An isoleucine on a β-strand stands out amid the many charged and polar side chains of this binding site. It belongs to the target, a Bsp6I family type II restriction endonuclease from Methanobacteriaceae.

Target sequence: MIRETKELFINGQIYTAPVDILEKSDKENIIKMYNMWEELSENLSNYGCRRINFPEISELIFCAIFDCWRTNNTPISDHSSFDCYNPQNHARIQIKAASSKGELTSFGPKSVWDEIYFMDFYNEGNYDGTFKVYLLPNKDIYEYKMNKNETFEDQQKQGRRPRFSLRKLIKELNIKPIGIYNLNEDL

Starting design, a 94-residue minibinder: MSEYEKIMAEAMKEALKEFLEKIDEVKSFREAKKLVHRLYFKEYRKRVKELGLENEDYAEYAQYYLDKLKPGEKYDREEVRKKAEKVLKELEKQ

Structure prediction before any mutation:
């Protein structure tokens, strides 16, 4: 994985910032990290213990499949709350991932994005490297009713951290995945 | 039967055929489930793409048949083999 300084075009302005760019050899390491996570989680589950939350490799997986740059460790003063950057369309990308049936996703009060993706690794509990990727509609997230009086956007404006199920939103809107992938075949 | 139901049934049949060829290398039921599901996903995705169909959720169909392969308290390769052969024959009658 190479850390390089790149020009990012965001809202009509150019920012010079370090980004992470994946190399061919990183794919094997990502698969290894997934397998280590899955094995540990399965062993814990066999003892009645909680599974480990999905590791922070979802951004790396996304970048490997969609040829994006990872930016979640990039200090861009006014816009540093996005996970990836797409150099082909200049999109700020937010990634959310889940590996359990009872998914709830949390957002920061200052989270911003142009595109947001949900990566679902659950597969009815068949952790074989298969996952689904969904592109989510921004309007339906911002307008999501957190309770009878407040939307997602209302809570963000109050400095709060909205939390709800993206998988539930996907089902309610009948959103289809943009693709179904497997780490061993598509990385 | 819908197009997707036909695709899922054919994908599971192909997955079980290949699983039975490879079952001697399988050391646990966890490995058996992963292998069958992965072979099924590979064939499912290939067929969906060839027909120009949208991605649909395929995992619940597969889970139904994976559960039918489950052995008793301990992994018994011959029990799993027999269950896989039975499921394959049931699918071939459809």
């Amino acid at each position: 994985m190479i850390r390089e300084t790149k020009e990012l075009f965001i809202n009509g302005q150019i920012y010079t910032a370090p980004v992470d760019i994946l190399e061919k050899s990183d794919k094997e390491n990502i698969i290894k990290m997934y397998n280590m996570w899955e094995e540990l989680s399965e062993n814990l589950s066999n003892y009645g213990c909680r599974r480990i939350n999905f590791p922070e490799i979802s951004e790396l997986i996304f970048c490997a499949i969609f040829d994006c740059w990872r930016t979640n460790n990039t200090p861009i003063s006014d816009h540093s709350s996005f996970d990836c950057y797409n150099p082909q369309n200049h999109a700020r990308i937010q990634i959310k991932a889940a590996s359990s049936k009872g998914e709830l996703t949390s957002f920061g009060p200052k989270s911003v994005w142009d595109e947001i993706y949900f990566m679902d690794f659950y597969n009815e509990g068949n952790y074989d490297g298969t996952f689904k990727v969904y592109l989510l509609p921004n309007k339906d997230i911002y307008e999501y009713k957190m309770n009878k009086n407040e939307t997602f956007e209302d809570q963000q404006k109050q400095g709060r951290r909205p939390r709800f199920s993206l998988r539930k939103l996907i089902k309610e809107l009948n959103i289809k995945p943009i693709g179904i992938y497997n780490l061993n075949e598509d990385l | 039967m819908s197009e997707y139901e036909k695709i899922m049934a054919e994908a599971m049949k192909e997955a079980l055929k290949e699983f039975l060829e490879k079952i001697d290398e399988v050391k646990s039921f966890r490995e058996a489930k992963k292998l069958v599901h992965r072979l099924y996903f590979k064939e499912y995705r290939k067929r969906v793409k060839e027909l120009g169909l949208e991605n649909e959720d395929y995992a619940e169909y597969a889970q139904y048949y994976l559960d039918k392969l489950k052995p008793g308290e301990k992994y018994d390769r011959e029990e799993v083999r027999k269950k896989a052969e039975k499921v394959l024959k049931e699918l071939e009658k459809q």

Every structure and every effect on binding described here is a computed prediction, not a measurement. Each candidate makes one edit to the baseline, meaning the best binder so far, initially the starting design.

## Candidate 1

What is the expected affinity change with serine in place of the binder's Arg38?

Result: A predicted decrease, so the baseline stays. Arg38, on helix 2, only grazes the target's Asp128, Asn182 and Glu185. Such light contact explains little, though a positive charge may be useful near those acidic side chains.

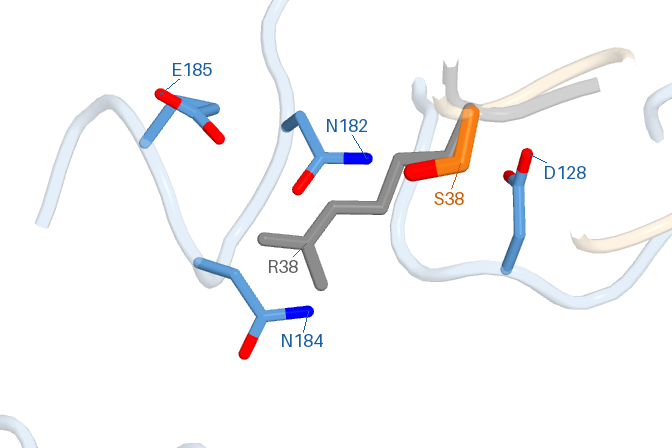
Serine (orange) in place of the binder's Arg38 (gray), with target residues Asp128, Asn182 and Glu185 in blue. Only one of the repeated predictions is pictured each time, with dashes for its possible hydrogen bonds; a bond that most other predictions lack is treated as absent in the text.

## Candidate 2

Would methionine in place of the binder's Arg45 count as an affinity-maturing edit?

Result: No, it erodes predicted affinity and is dropped. From helix 2, Arg45 forms a hydrogen bond to the backbone of the target's Ile180 and a salt bridge with its Asp186. Methionine is also long and flexible but can form neither, which probably accounts for the loss.

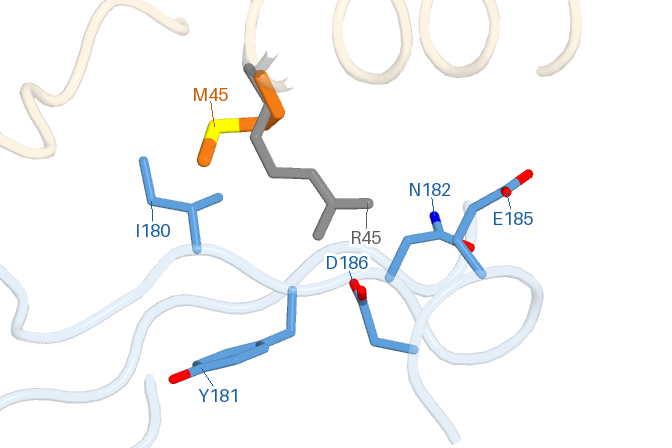
Methionine in place of Arg45, with the target's Ile180, Tyr181, Glu185 and Asp186.

## Candidate 3

With alanine in place of Lys34, does the binder gain or lose affinity against the baseline?

Result: It is predicted to lose affinity, and lysine stays. This helix 2 residue pairs with the target's Glu38 in a salt bridge and rests against its Asp128. Alanine presumably lacks both the charge and the reach.

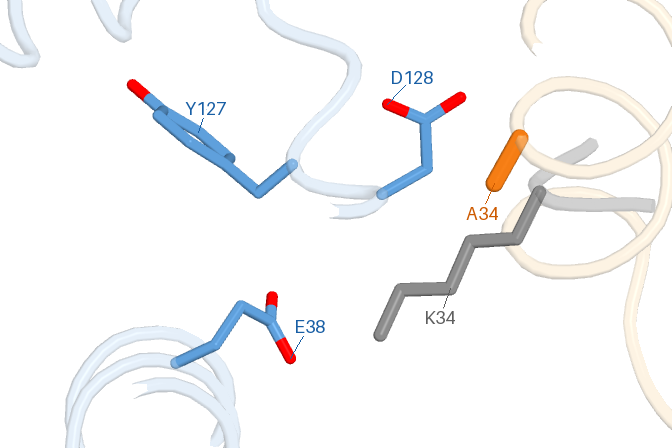
Alanine in place of Lys34, with the target's Glu38, Tyr127 and Asp128.

## Candidate 4

How is affinity expected to change with glutamine in place of the binder's Phe41?

Result: Computed affinity falls, and the baseline holds. The ring of Phe41 extends from helix 2 onto the target's strand residues Thr130, Ile180, Tyr181 and Asn182. A flexible, polar amide is likely a poor substitute for that broad nonpolar face.

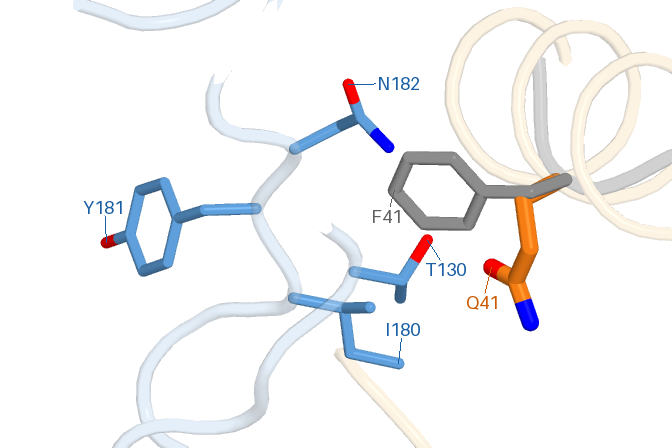
Glutamine in place of Phe41, with the target's Thr130, Ile180, Tyr181 and Asn182.

## Candidate 5

Does asparagine in place of Phe41 mature the binder's affinity?

Result: No, modelled affinity declines, so phenylalanine remains. Asparagine is shorter than glutamine and offers even less to cover the surface around the target's Ile180. Together, the two amides suggest that this position needs hydrophobic bulk.

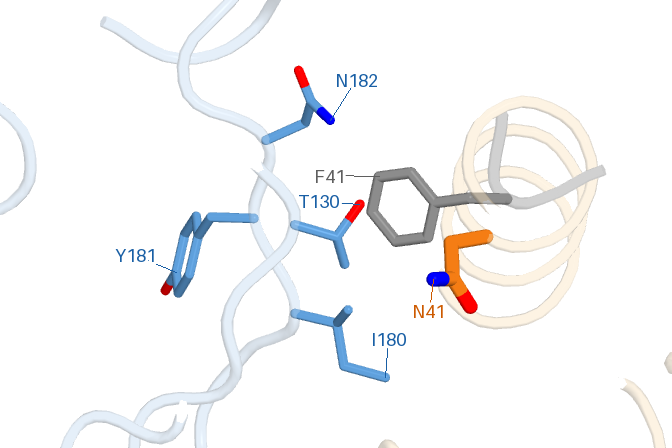
Asparagine in place of Phe41, with the target's Thr130, Ile180, Tyr181 and Asn182.

## Candidate 6

Is affinity gained or lost with threonine in place of the binder's His37?

Result: The prediction is a loss, and the edit is set aside. His37, on helix 2, lies against the target's Asn126, Asp128 and Thr130 and hydrogen-bonds to Asp128. Threonine can form hydrogen bonds too, but may be too short to span this gap.

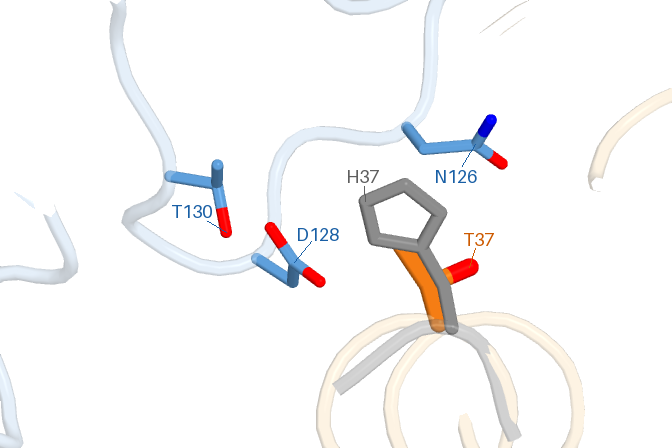
Threonine in place of His37, overlaid on the baseline's pose, with the target's Asn126, Asp128 and Thr130.

## Candidate 7

What affinity change is expected from aspartate in place of the binder's Glu56?

Result: A computed decrease, leaving the baseline unchanged. Glu56 reaches from a loop to lie alongside the target's Lys176 and form a salt bridge with it. Aspartate keeps the charge but is one methylene shorter, so reach appears to matter.

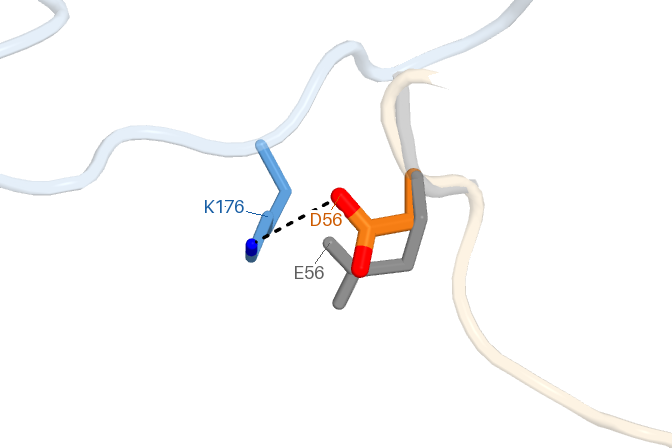
Aspartate in place of Glu56, with the target's Lys176.

## Candidate 8

Would glutamate in place of the binder's Arg30 be considered affinity-maturing?

Result: No, it is predicted to weaken binding and is not kept. Arg30, on helix 2, makes a salt bridge with the target's Glu38 and contacts its Glu42, both helical residues. Reversing the charge would remove that bridge and probably adds repulsion from the acidic pair.

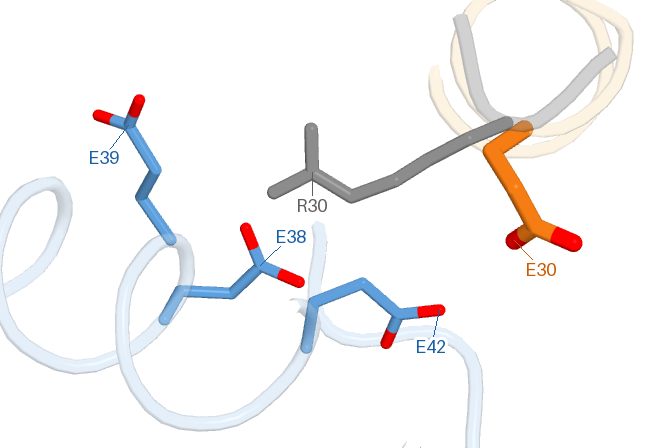
Glutamate in place of Arg30, with the target's Glu38, Glu39 and Glu42.

## Candidate 9

Does the binder gain or lose affinity with tyrosine in place of His37?

Result: It loses predicted affinity, so histidine stays. The larger ring may crowd the target's Asn126 and Thr130, or fail to reproduce the hydrogen bond to its Asp128. Since the smaller threonine also falls short, histidine's particular size and geometry seem to suit the spot.

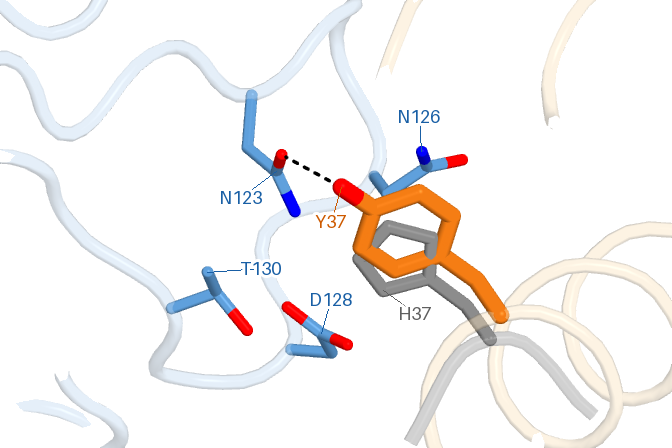
Tyrosine in place of His37, with the target's Asn123, Asn126, Asp128 and Thr130.

## Candidate 10

What is the expected effect on affinity of threonine in place of the binder's Ala59?

Result: None to speak of in the prediction, and the baseline keeps alanine. Ala59, on helix 3, just brushes the target's Glu124, so there seems little to lose. The candidate cannot be placed reliably on the target, leaving threonine's own contacts unknown.

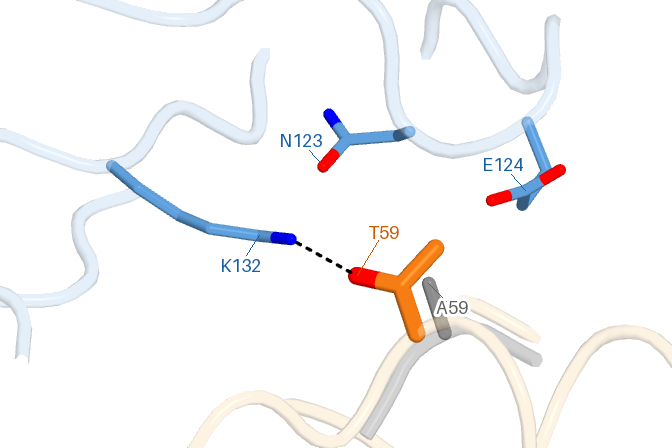
Threonine in place of Ala59, with the target's Asn123, Glu124 and Lys132.

## Candidate 11

Is arginine in place of the binder's Glu56 an affinity-maturing edit?

Result: No, it erodes computed affinity, and glutamate is retained. Arginine would face the target's Lys176 with a like charge where the baseline has a salt bridge. Read alongside the aspartate candidate, this suggests a need for both negative charge and sufficient length.

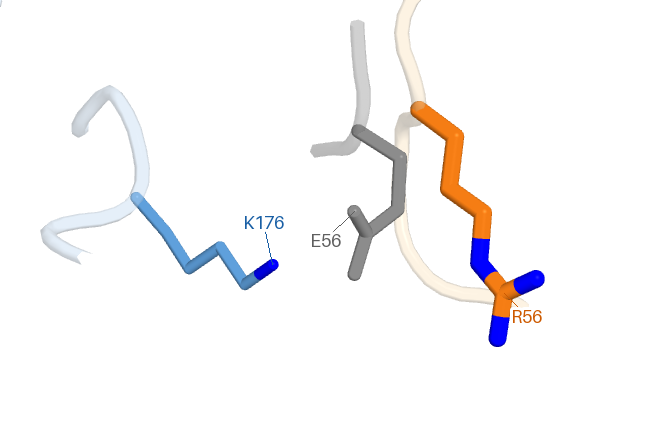
Arginine in place of Glu56, with the target's Lys176.

## Candidate 12

Compared with the baseline, does a binder with tyrosine in place of Arg30 gain or lose affinity?

Result: It gains predicted affinity and becomes the baseline. Arginine's salt bridge to the target's Glu38 gives way to a hydrogen bond, and tyrosine lies against both Glu38 and Glu42. Elsewhere, the binder's Arg38 settles against the target's Asp128, while Phe41 loses touch with the target's Thr130.

This acidic patch apparently does not demand a positive partner. A neutral ring with a hydroxyl may fit it better than arginine, without the repulsion expected of glutamate.

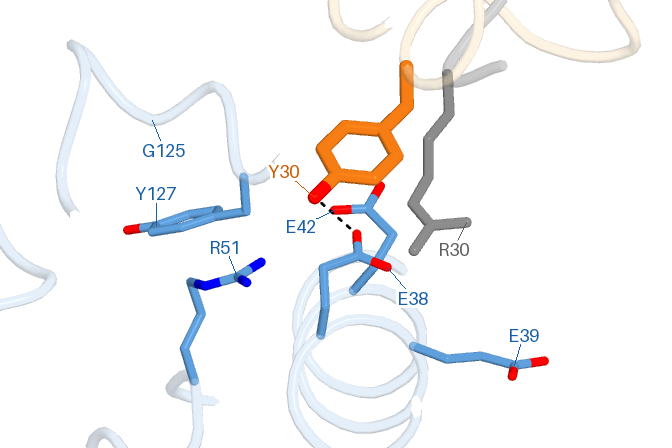
Tyrosine in place of Arg30, with the target's Glu38, Glu39, Glu42 and Tyr127.

## Candidate 13

What happens to expected affinity with valine in place of the binder's Lys34?

Result: A large predicted decrease, so the Tyr30 baseline stands. Here Lys34 forms its salt bridge with the target's Glu38 and runs along the target's Tyr127 and Asp128. Valine, like alanine, is short and uncharged, and probably cannot sustain those contacts. The two are tested on different baselines, so their losses are not directly comparable.

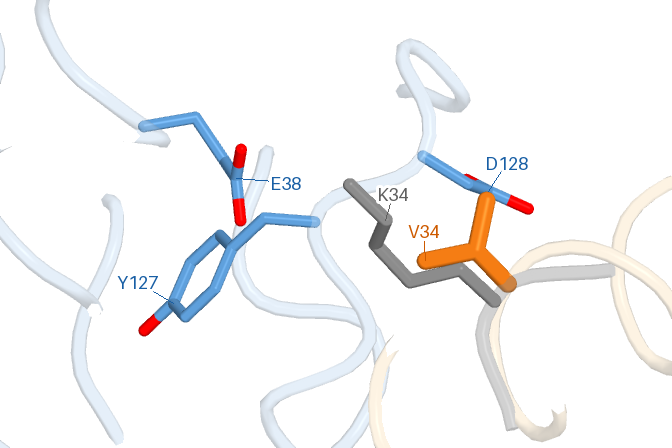
Valine in place of Lys34, overlaid on the baseline's pose, with the target's Glu38, Tyr127 and Asp128.

## Candidate 14

Would glutamate in place of Ala59 mature the binder's affinity?

Result: Yes, predicted affinity rises greatly, and Glu59 joins Tyr30 in the baseline. Alanine scarcely reaches the target's Glu124 and Lys132. Glutamate forms a salt bridge with Lys132 and fits against the target's Asn123 and Glu124, while the binder's Phe41 also comes into contact with Lys132.

Length and negative charge, both missing in threonine, plausibly explain the gain. The new pairing seems to outweigh any repulsion from Glu124.

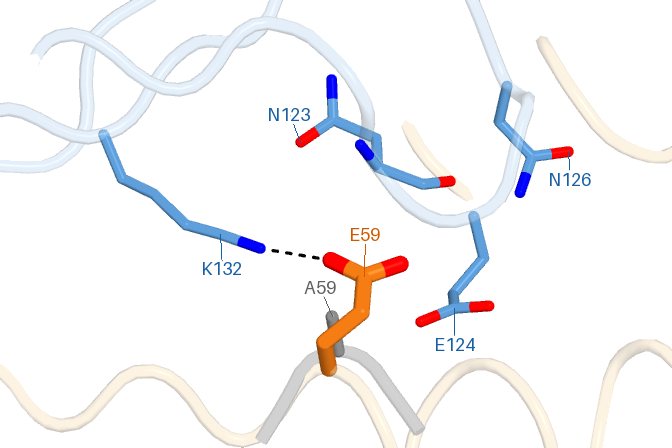
Glutamate in place of Ala59, with the target's Asn123, Glu124, Asn126 and Lys132.

## Candidate 15

Is affinity gained or lost with glutamate in place of the binder's Arg38?

Result: Modelled affinity drops sharply, and arginine stays. In this baseline Arg38 is closely engaged with the target, making a salt bridge with Glu185, a backbone hydrogen bond to Asp128, and contacts with Asp128 and Asn182. Glutamate would put a negative charge among acids. The likely repulsion agrees with the serine candidate in pointing to a preference for positive charge.

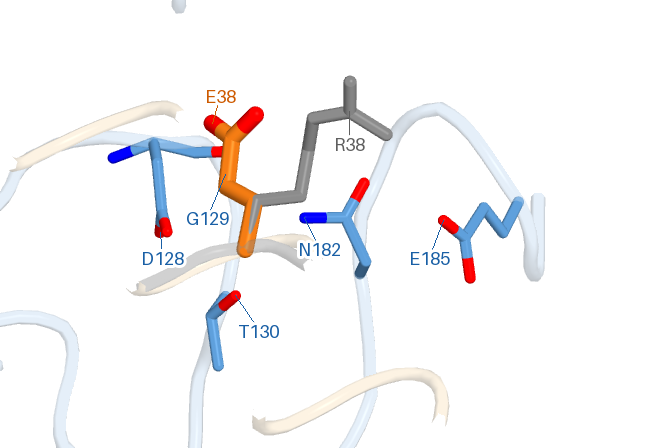
Glutamate in place of Arg38, overlaid on the baseline's pose, with the target's Asp128, Asn182 and Glu185.

## Candidate 16

What is the expected affinity change with tyrosine in place of the binder's Asn55?

Result: A predicted increase, and the edit is carried forward. Asn55, in a loop, touches the target's Pro177 and hydrogen-bonds to the backbone of its Ile178. Tyrosine instead lies over the target's Gly179 and Ile180. Glycine leaves room for a ring and isoleucine offers a nonpolar surface, which may more than repay the lost hydrogen bond.

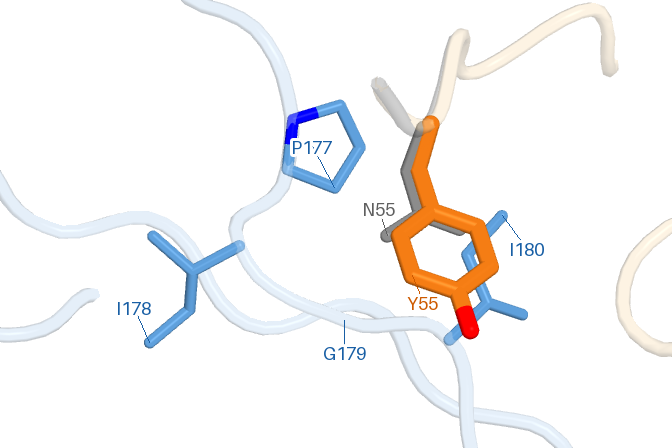
Tyrosine in place of Asn55, with the target's Pro177, Ile178, Gly179 and Ile180.

## What this target wants

The best design overall is candidate 16, with tyrosine in place of Arg30, tyrosine in place of Asn55 and glutamate in place of Ala59. It is predicted to bind far better than the starting design, and its interface is modelled with confidence.

Final sequence: MSEYEKIMAEAMKEALKEFLEKIDEVKSFYEAKKLVHRLYFKEYRKRVKELGLEYEDYEEYAQYYLDKLKPGEKYDREEVRKKAEKVLKELEKQ

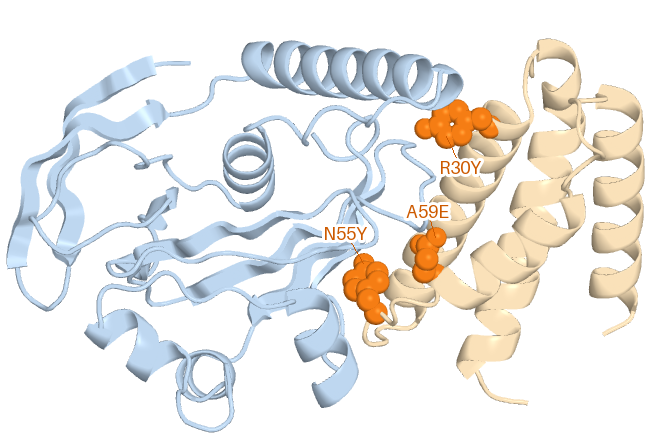
The whole final complex, with the target in pale blue, the binder in pale orange and the side chains that differ from the start as orange spheres.

The predictions favor a binder whose helix 2 carries much of the interface. Long, positive side chains meet the target's acids: Lys34 pairs with the target's Glu38, Arg38 with its Glu185, and Arg45 with its Glu185 and Asp186. Histidine suits binder position 37, hydrogen-bonding to the target's Asp128, while position 30 does best with tyrosine against the target's Glu38 and Glu42.

Around the target's Ile180, the predictions favor aromatic rings at binder positions 41 and 55. For the target's lysines they favor glutamates, at position 56 facing Lys176 and position 59 facing Lys132.

The edits to avoid, on these predictions, are negative charge at binder positions 30 and 38, arginine or the shorter aspartate at 56, polar amides at 41, and threonine or tyrosine at 37. They also disfavor giving up the long, positive side chains at 34, 38 and 45.